# Reshaping a minibinder against a metallo-beta-lactamase domain

Target, a bacterial metallo-beta-lactamase domain-containing protein: MNVVPLHACNDGEGAVPLTGAGNWTWLIPGRVPTLIDAGVGLPRHLDALESALRGVRLANVLVTHGHSDHASGAAAVAVRMPEVRFLKMPWPERDHRWPVSWERIGDGDRIEAGEGALTAIHTPGHAPDHLCFWDARSRTLFGGDLLIDGSSVSIPATRGGDLGAYLASLERVLALDPVRVLPAHGRVIDRPAVLLRASIARRRERERQILELLAPGAIDLDAIVTRLYAGLRESLVPHARDTVLAHLLKLERERRAARDGEAWHIMEP

Starting binder, 73 residues: MKTPEELAKMILEEDEKAVEMLDKIIFNEMDNDDDIDEVKKYIKENYGVEDPDEVVYLAYDVYKFGVNKIIDD

Predicted structure:
Amino acid sequence: MNVVPLHACNDGEGAVPLTGAGNWTWLIPGRVPTLIDAGVGLPRHLDALESALRGVRLANVLVTHGHSDHASGAAAVAVRMPEVRFLKMPWPERDHRWPVSWERIGDGDRIEAGEGALTAIHTPGHAPDHLCFWDARSRTLFGGDLLIDGSSVSIPATRGGDLGAYLASLERVLALDPVRVLPAHGRVIDRPAVLLRASIARRRERERQILELLAPGAIDLDAIVTRLYAGLRESLVPHARDTVLAHLLKLERERRAARDGEAWHIMEP
Amino acid sequence: MKTPEELAKMILEEDEKAVEMLDKIIFNEMDNDDDIDEVKKYIKENYGVEDPDEVVYLAYDVYKFGVNKIIDD
């Protein structure tokens, strides 16, 4: 599959190809020119997109999920390219923030892109509407925020995140066996199975640590955070709380932990 | 004159108050306009930046990787 990386320029000057901060958007040129993610509306990104299209009209924008760094550029694309279709899985609580006509797509949908088609794969966990887009011919996955090489993906338990779903999504993609992943952030992932297994293992180790803290008896969320994150800056405490809560909620659904007021405790199977 | 990138990097390295504001907008994933406006106003007023948007979004994107690593090990 022919893919043109277009940085959203939300890291500043001269987009760092494939290894920089900020967002990548991915143009698939051909008969059905298709952009993966919308960027943030910066003119340099839109100019680069128009240049890469070489006078051919953009047909589709596929948005991996409804976070602002992926979806907020949709309105600016629509101004420049008023006939473009915008496609994402619905996230009703957030989609109104970006005022384009969103066409609904979901798990298993096939979307014409470039010279072929992509399959949408529902990969919730980071966000409830998160889609990867799969090209079976090249075994390339457009991964959005499922994976970032060299960093972790947030699982915001209080804002639509779900760690159990995230781990199931990673297992589903591992079984798909992509030869590369094109992420929304950071470098191209050339050995996806290695990173997928490492990401799963890291979350399971953190969960093991939490279970060890529950083992002696009931403990509240803030005490768990204090023990796991000694010396953490106060402004980062909410991030740590959300990460620990994501594990506790997963364990609760599995009937391995329960809460009684503010305290959490091990549950008998 | 500093580019937006140079200013964002300097802020992240040297301005603990701005970093604390950025911690909040990273937590909310840019979903709270009041928190975003607060850090924009701070940067405009303290660094004399006429249009703080690019500096804030650059600082957010650069620093977001660091926060994720701190929290998740």

The site on the target combined several loops, including those bearing H67, D69, S151 and H185, with a helical patch around L236 and H239. Arginines such as R44, R97, R203 and R233 were scattered across it. The binder met this surface with its second helix, the following loop and its fourth helix.

Every structure and binding outcome described here was computed, and none was measured. Each mutant was built from, and compared with, the template: the best design up to that point.

## The loop and the fourth helix

The first mutant, E29->I, made predicted binding much weaker. In the template, this loop glutamate lay against the target's H67 and hydrogen-bonded to S154. Isoleucine has neither a charge nor a hydrogen-bonding side chain, so it probably suited this polar spot poorly. The mutant could not be placed reliably on the target.

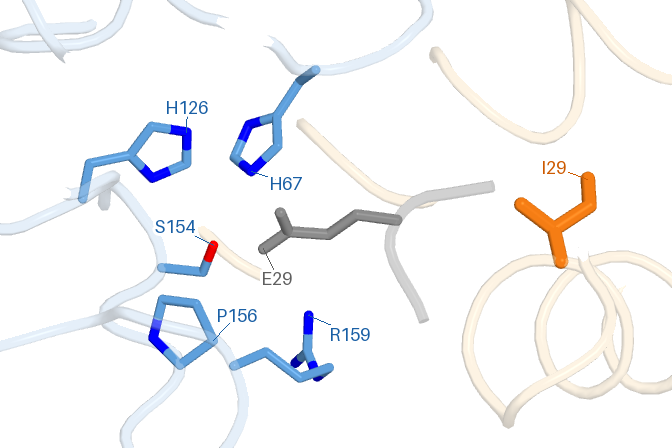
E29->I, laid onto the earlier design's pose near target H67, S154 and R159, with the old side chain gray, the new one orange and target residues blue. Here and below, any dashes link polar atoms that lie close in one sampled model; the text follows the consensus of the predictions, so the two can differ.

F65->K, in the fourth helix, left the modelled interaction about as strong as before. The phenylalanine had rested on the target's A21, I148, S151 and H185. Lysine kept the last two as neighbors and hydrogen-bonded to the backbone of target G20, so polar contacts may have made up for lost packing. The template kept F65.

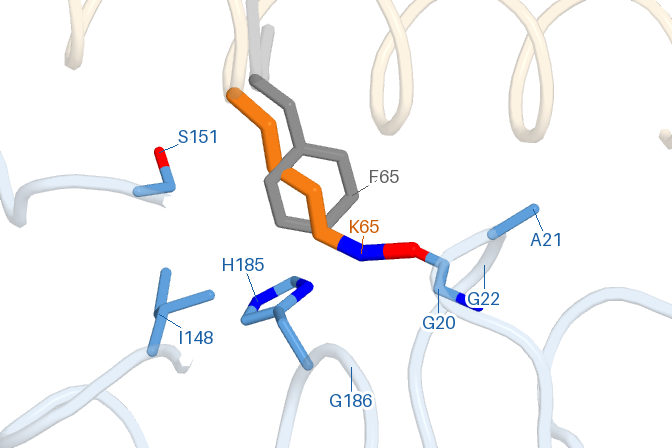
F65->K among target G20, A21, I148, S151 and H185.

With E20->W/E54->Q/Y63->F/D73->N, predicted binding was far weaker, and the complex had no dependable structure. Binder E20 had touched the target's S235, E54 had formed a salt bridge with R44, and Y63 had hydrogen-bonded to R233, while D73 only brushed R202 and R206. Removing three acids and a hydroxyl may have been costly on an arginine-rich surface, though no single substitution could be blamed.

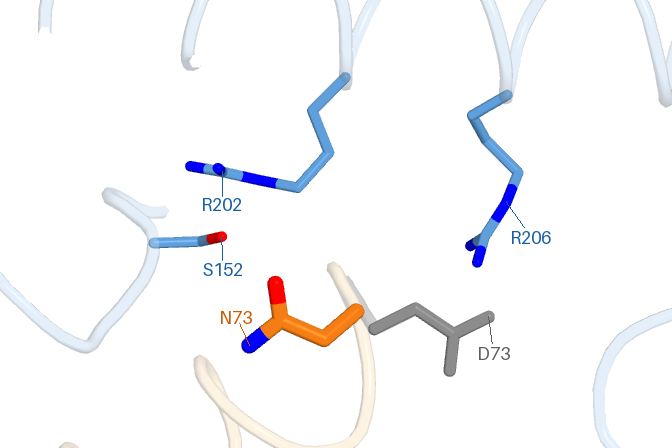
D73->N beside target S152, R202 and R206.

K64->L was expected to hurt badly. The lysine, on the fourth helix, had formed a salt bridge with the target's D69. Leucine removed that pairing and also brought a branched hydrocarbon near a polar loop. With the mutant's position unresolved, the contacts could not show which difference mattered.

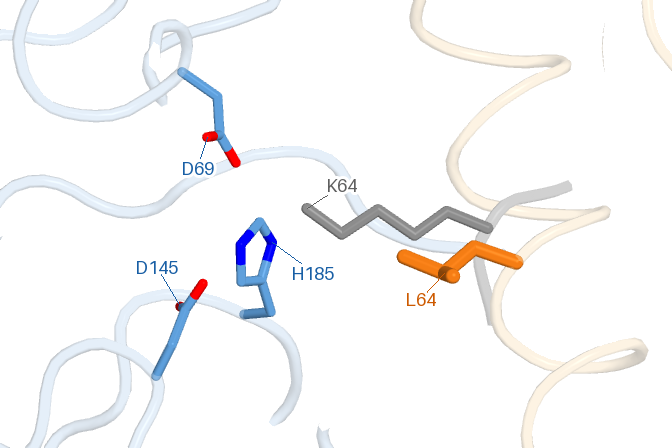
K64->L near target D69, D145 and H185.

The modelled interaction got much weaker with I71->W. Near the end of the fourth helix, I71 had nestled among the target's Y229, L232, H239, A240 and T243, with its backbone hydrogen-bonded to R206 and Y229. Tryptophan was probably too large for so enclosed a space, and no convincing complex emerged.

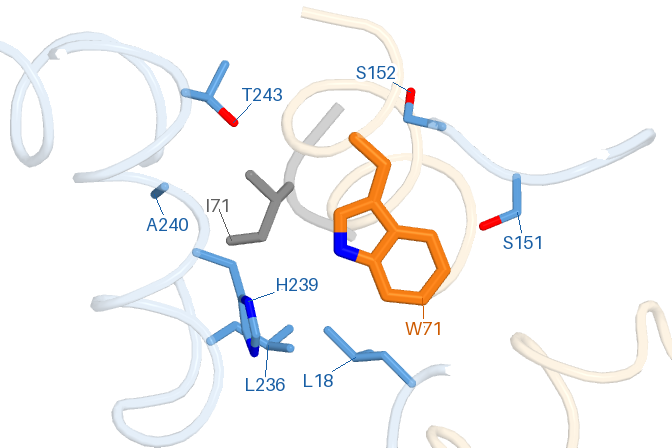
I71->W with target L236, H239, A240 and T243.

## The second helix and its neighbors

E5->K/E20->Q/F27->M/V67->N weakened predicted binding sharply, leaving the binder's placement uncertain. Binder F27 had lain on the target's P238, H239 and D242, and V67 on L236 and H239. E20 had touched target S235, and E5 only grazed D11 and R44. Losing an aromatic ring and making a hydrophobic neighbor polar could have loosened the packing around H239, but neither change was tested alone.

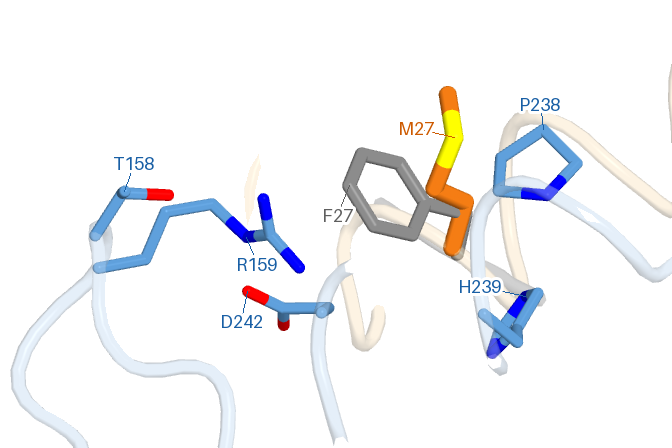
F27->M next to target R159, P238, H239 and D242.

For V19->A/E20->Q/D33->V/I70->Y, predicted binding was much weaker. Binder D33, in the third helix, had paired with the target's R97, which valine could not do. I70 had rested on target L236 and E20 on S235, while V19 was at the fringe of R233. The lost salt bridge and the bulkier tyrosine were both plausible causes, and there was no trustworthy model to separate them.

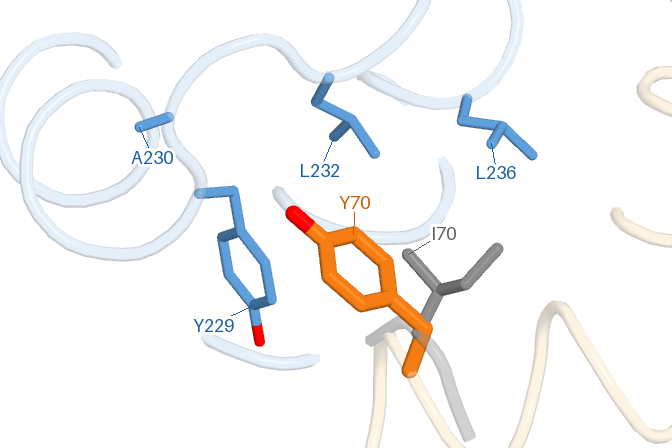
I70->Y beside target Y229, L232 and L236.

E29->K/E54->Q/K69->N was expected to hurt a great deal. It reversed the charge beside the target's H67 and S154 and neutralized the salt-bridge partner of target R44. Binder K69 had made only glancing contact with G150. No clear binding mode appeared, which was consistent with a preference for acids here, though the three effects were entangled.

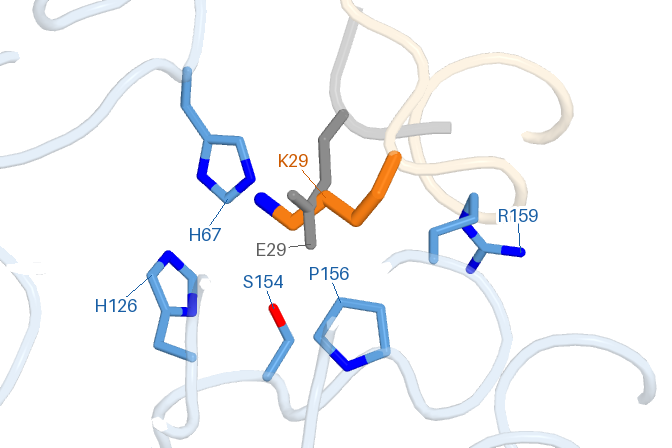
E29->K near target H67, S154 and R159.

Predicted binding fell steeply with D23->Q/I71->V/D72->K. Binder D23, in the second helix, had a salt bridge to the target's R233 and a hydrogen bond to S235, and D72 was paired with R203. The mutant neutralized one acid, reversed the other and shortened the enclosed I71. Any of these could have contributed to its failure to settle on the target.

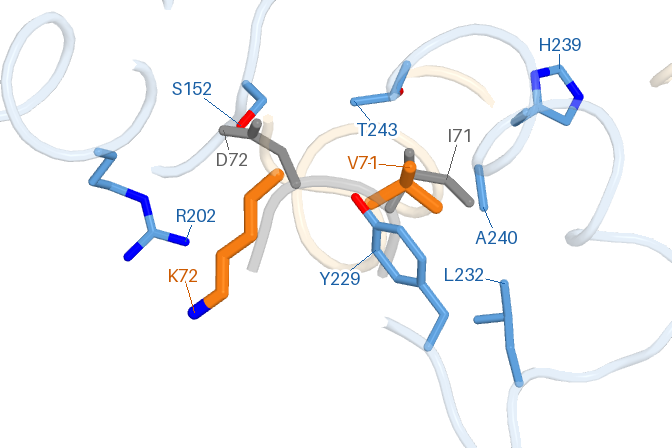
I71->V and D72->K among target S152, R202, Y229, L232, H239 and T243.

E29->F made the modelled interaction far weaker. An aromatic ring might in principle stack on the target's H67, but no reliable arrangement was found. Like isoleucine, phenylalanine gave up the carboxylate that had bonded to target S154, suggesting that hydrophobic bulk was no replacement for polar chemistry here.

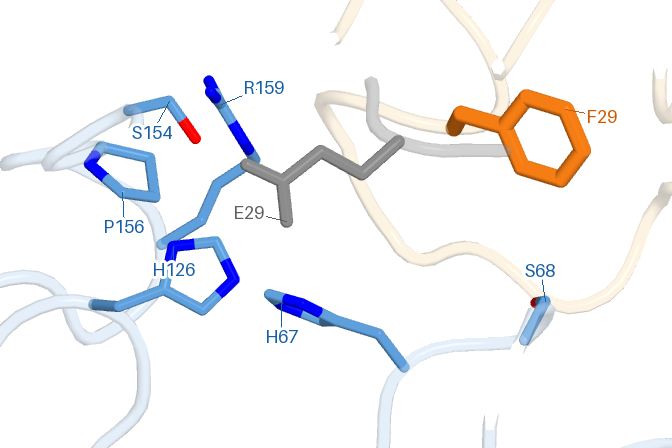
E29->F near target H67, S68, S154 and R159.

With F27->Y, predicted binding was much stronger. The tyrosine stayed on the target's P238 and H239 and kept its backbone hydrogen bond to R159, while the packing on D242 and the backbone bond to H239 dropped away. Elsewhere, binder M30 gained contact with target D69, E54 with L42, and K69 with S151, although a few contacts to S235 and H239 were lost.

The added hydroxyl had no evident partner, so the local contacts did not explain a gain this large; a small shift of the whole binder may have contributed. This mutant became the template.

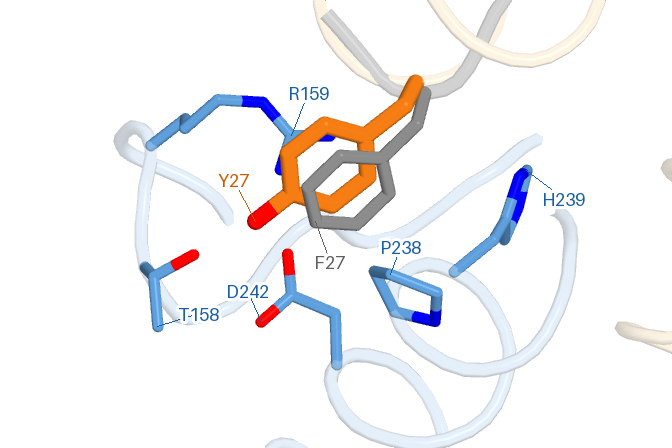
F27->Y against target R159, P238, H239 and D242.

## The fourth helix and the target's loops

The modelled interaction got stronger with L58->A/F65->W/I70->K/D73->G. Tryptophan at binder position 65 kept contact with the target's I148 and S151, reached S152 and V153, and hydrogen-bonded to H185. Its larger ring and indole NH plausibly suited this partly polar surface.

Shrinking L58 gave up packing on target C9, which binder Y57 took over. K70, like the isoleucine, only skimmed Y229 and L232. G73 lost the aspartate's salt bridge to target R202 but bonded to that residue through its backbone. All four substitutions were carried forward, with the credit undivided.

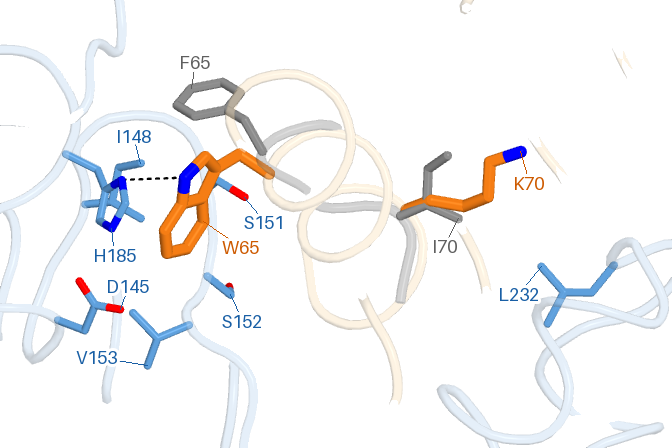
F65->W and I70->K with target I148, S151, V153, H185 and L232.

E5->K/E29->W/V67->A/K69->H made predicted binding much weaker. Binder E5 had by now formed a salt bridge with the target's R44 and contacts with N10 and D11, and lysine lost them all. W29 left target H67 and S154 and only grazed S68. A67 traded L236 for H239, while H69 kept the backbone bond to S151. The loss at position 29 echoed the single mutants, but it was not isolated here.

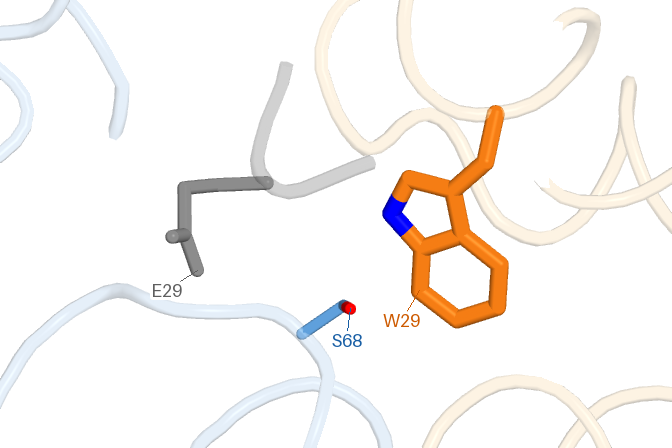
E29->W near target S68, with the old binder laid onto the new pose.

E5->S/A58->T/D61->Y/Y63->K left predicted binding essentially unchanged. Binder Y61 replaced the aspartate's hydrogen bonds to target N10 and H185 with bonds to N23 and D69, and spread across C9, G22 and H185. T58 bonded to the backbone of target N10. However, S5 exchanged the R44 salt bridge for a bond to the G12 backbone, and K63 put a positive charge beside R233. Gains and losses may have cancelled, and the template stayed.

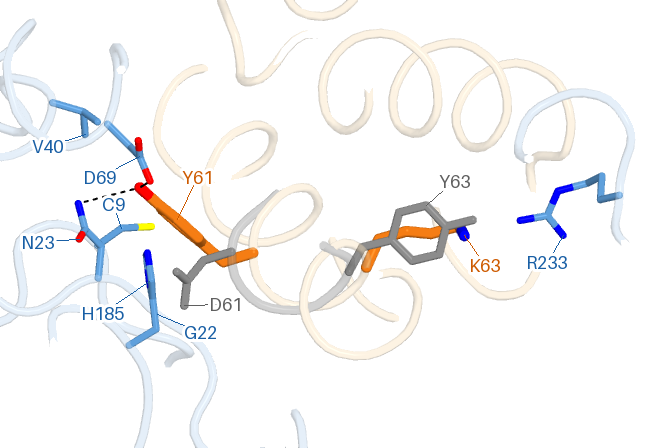
D61->Y and Y63->K among target C9, N23, D69, H185 and R233.

Predicted binding was stronger with D61->Q/Y63->E/K64->M. Binder E63 turned a hydrogen bond to the target's R233 into a salt bridge, and Q61 kept the bond to H185 while packing against C9 and N23. Binder E29 also switched its hydrogen bond from target S154 to H67.

M64 made only faint contact with target D69 and H185, so the lysine's salt bridge was dispensable in this setting. Its loss alone may therefore not explain the leucine result; methionine's flexibility or the accompanying changes could have mattered. The three substitutions entered the template together.

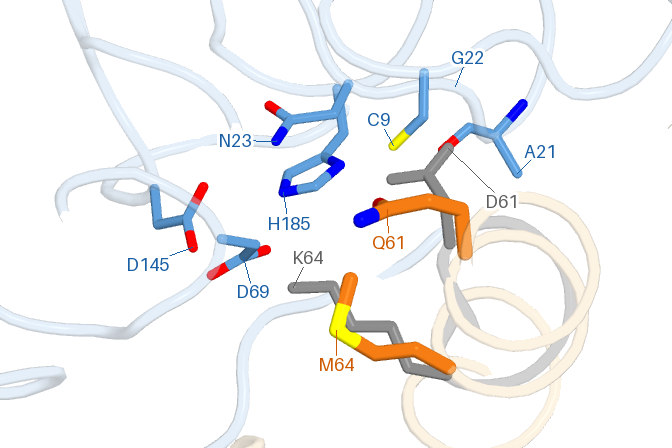
D61->Q and K64->M near target C9, N23, D69 and H185.

## The contacts around the target's arginines

D23->W/I26->V/E54->D/Y57->R was expected to hurt severely, and gave no credible complex. Tryptophan removed the acid that held the target's R233 and S235, and arginine replaced a ring lying on C9, V40 and L42. The other substitutions shortened the side chains that reached target H239 and R44. Several losses were possible at once, and their shares were unknown.

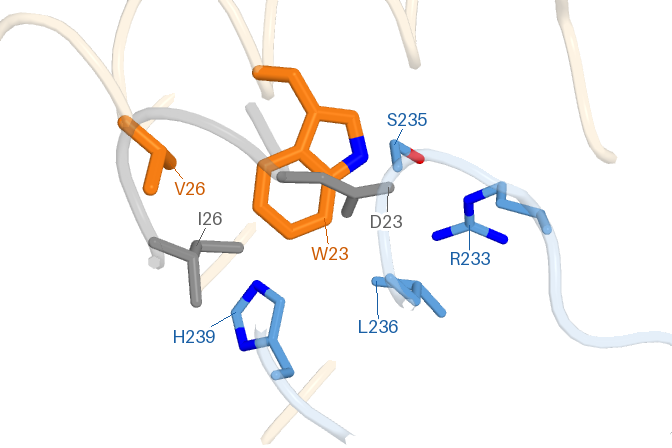
D23->W and I26->V, laid onto the earlier design's pose beside target R233, S235, L236 and H239.

D31->H made no appreciable difference to the modelled interaction. The loop aspartate had formed salt bridges with the target's R94 and R97. Histidine packed against both and hydrogen-bonded to R97, which may have compensated for the missing charge. The template kept D31.

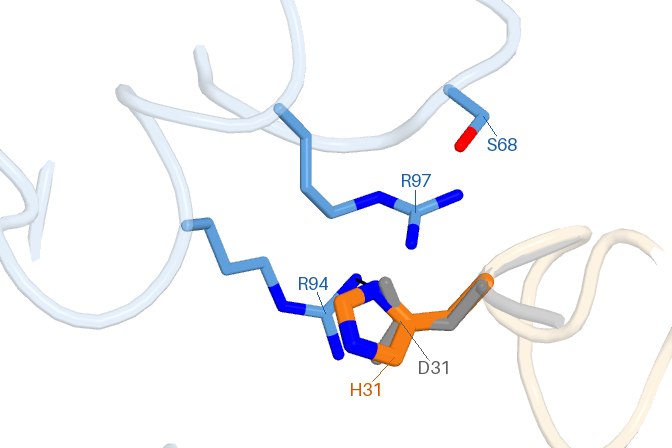
D31->H with target S68, R94 and R97.

## What the target wants from a binder

The best design carried F27->Y/L58->A/D61->Q/Y63->E/K64->M/F65->W/I70->K/D73->G. Its predicted binding was much stronger than that of the starting binder, and its interface was modelled with confidence.

Final binder: MKTPEELAKMILEEDEKAVEMLDKIIYNEMDNDDDIDEVKKYIKENYGVEDPDEVVYAAYQVEMWGVNKKIDG

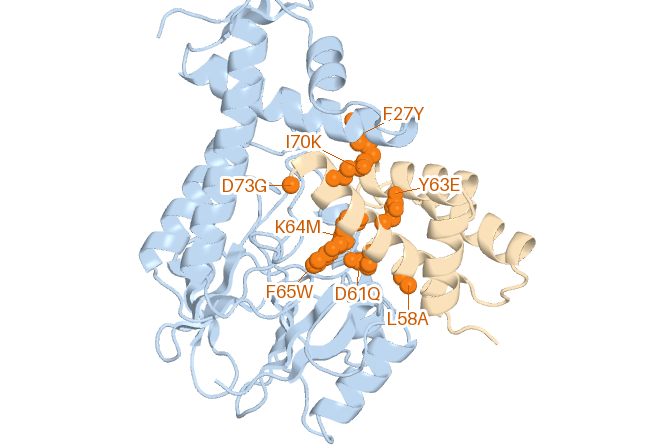
The whole final complex, with the target pale blue, the binder pale orange and side chains that differ from the start as orange spheres.

The predictions favored a close-fitting set of hydrophobic and aromatic contacts. Binder Y27 lay on the target's P238 and H239, and I71 filled the space beside Y229, A240 and T243; both positions were supported by single substitutions. Binder V67 on target L236, Y57 on C9, V40 and L42, and W65 on the loops around S151 and H185 added to the packing, although position 65 had also tolerated lysine. A polar Q61 bonded to target H185.

Around those contacts, the predictions favored acids. The clearest case was binder E29, which ended up bonded to the target's H67 and paired with R159. Binder D23 and E63 faced target R233, E5 and E54 faced R44, D33 faced R97, and D72 faced R203, though these were only changed in combinations. Not every charge pair was needed, since those made by binder D31, K64 and D73 could be given up in the settings tested.

The substitutions to avoid, on these predictions, were hydrophobic residues at binder position 29, tryptophan at 71 and leucine at 64, along with combinations that stripped several acids from the side facing the target's arginines.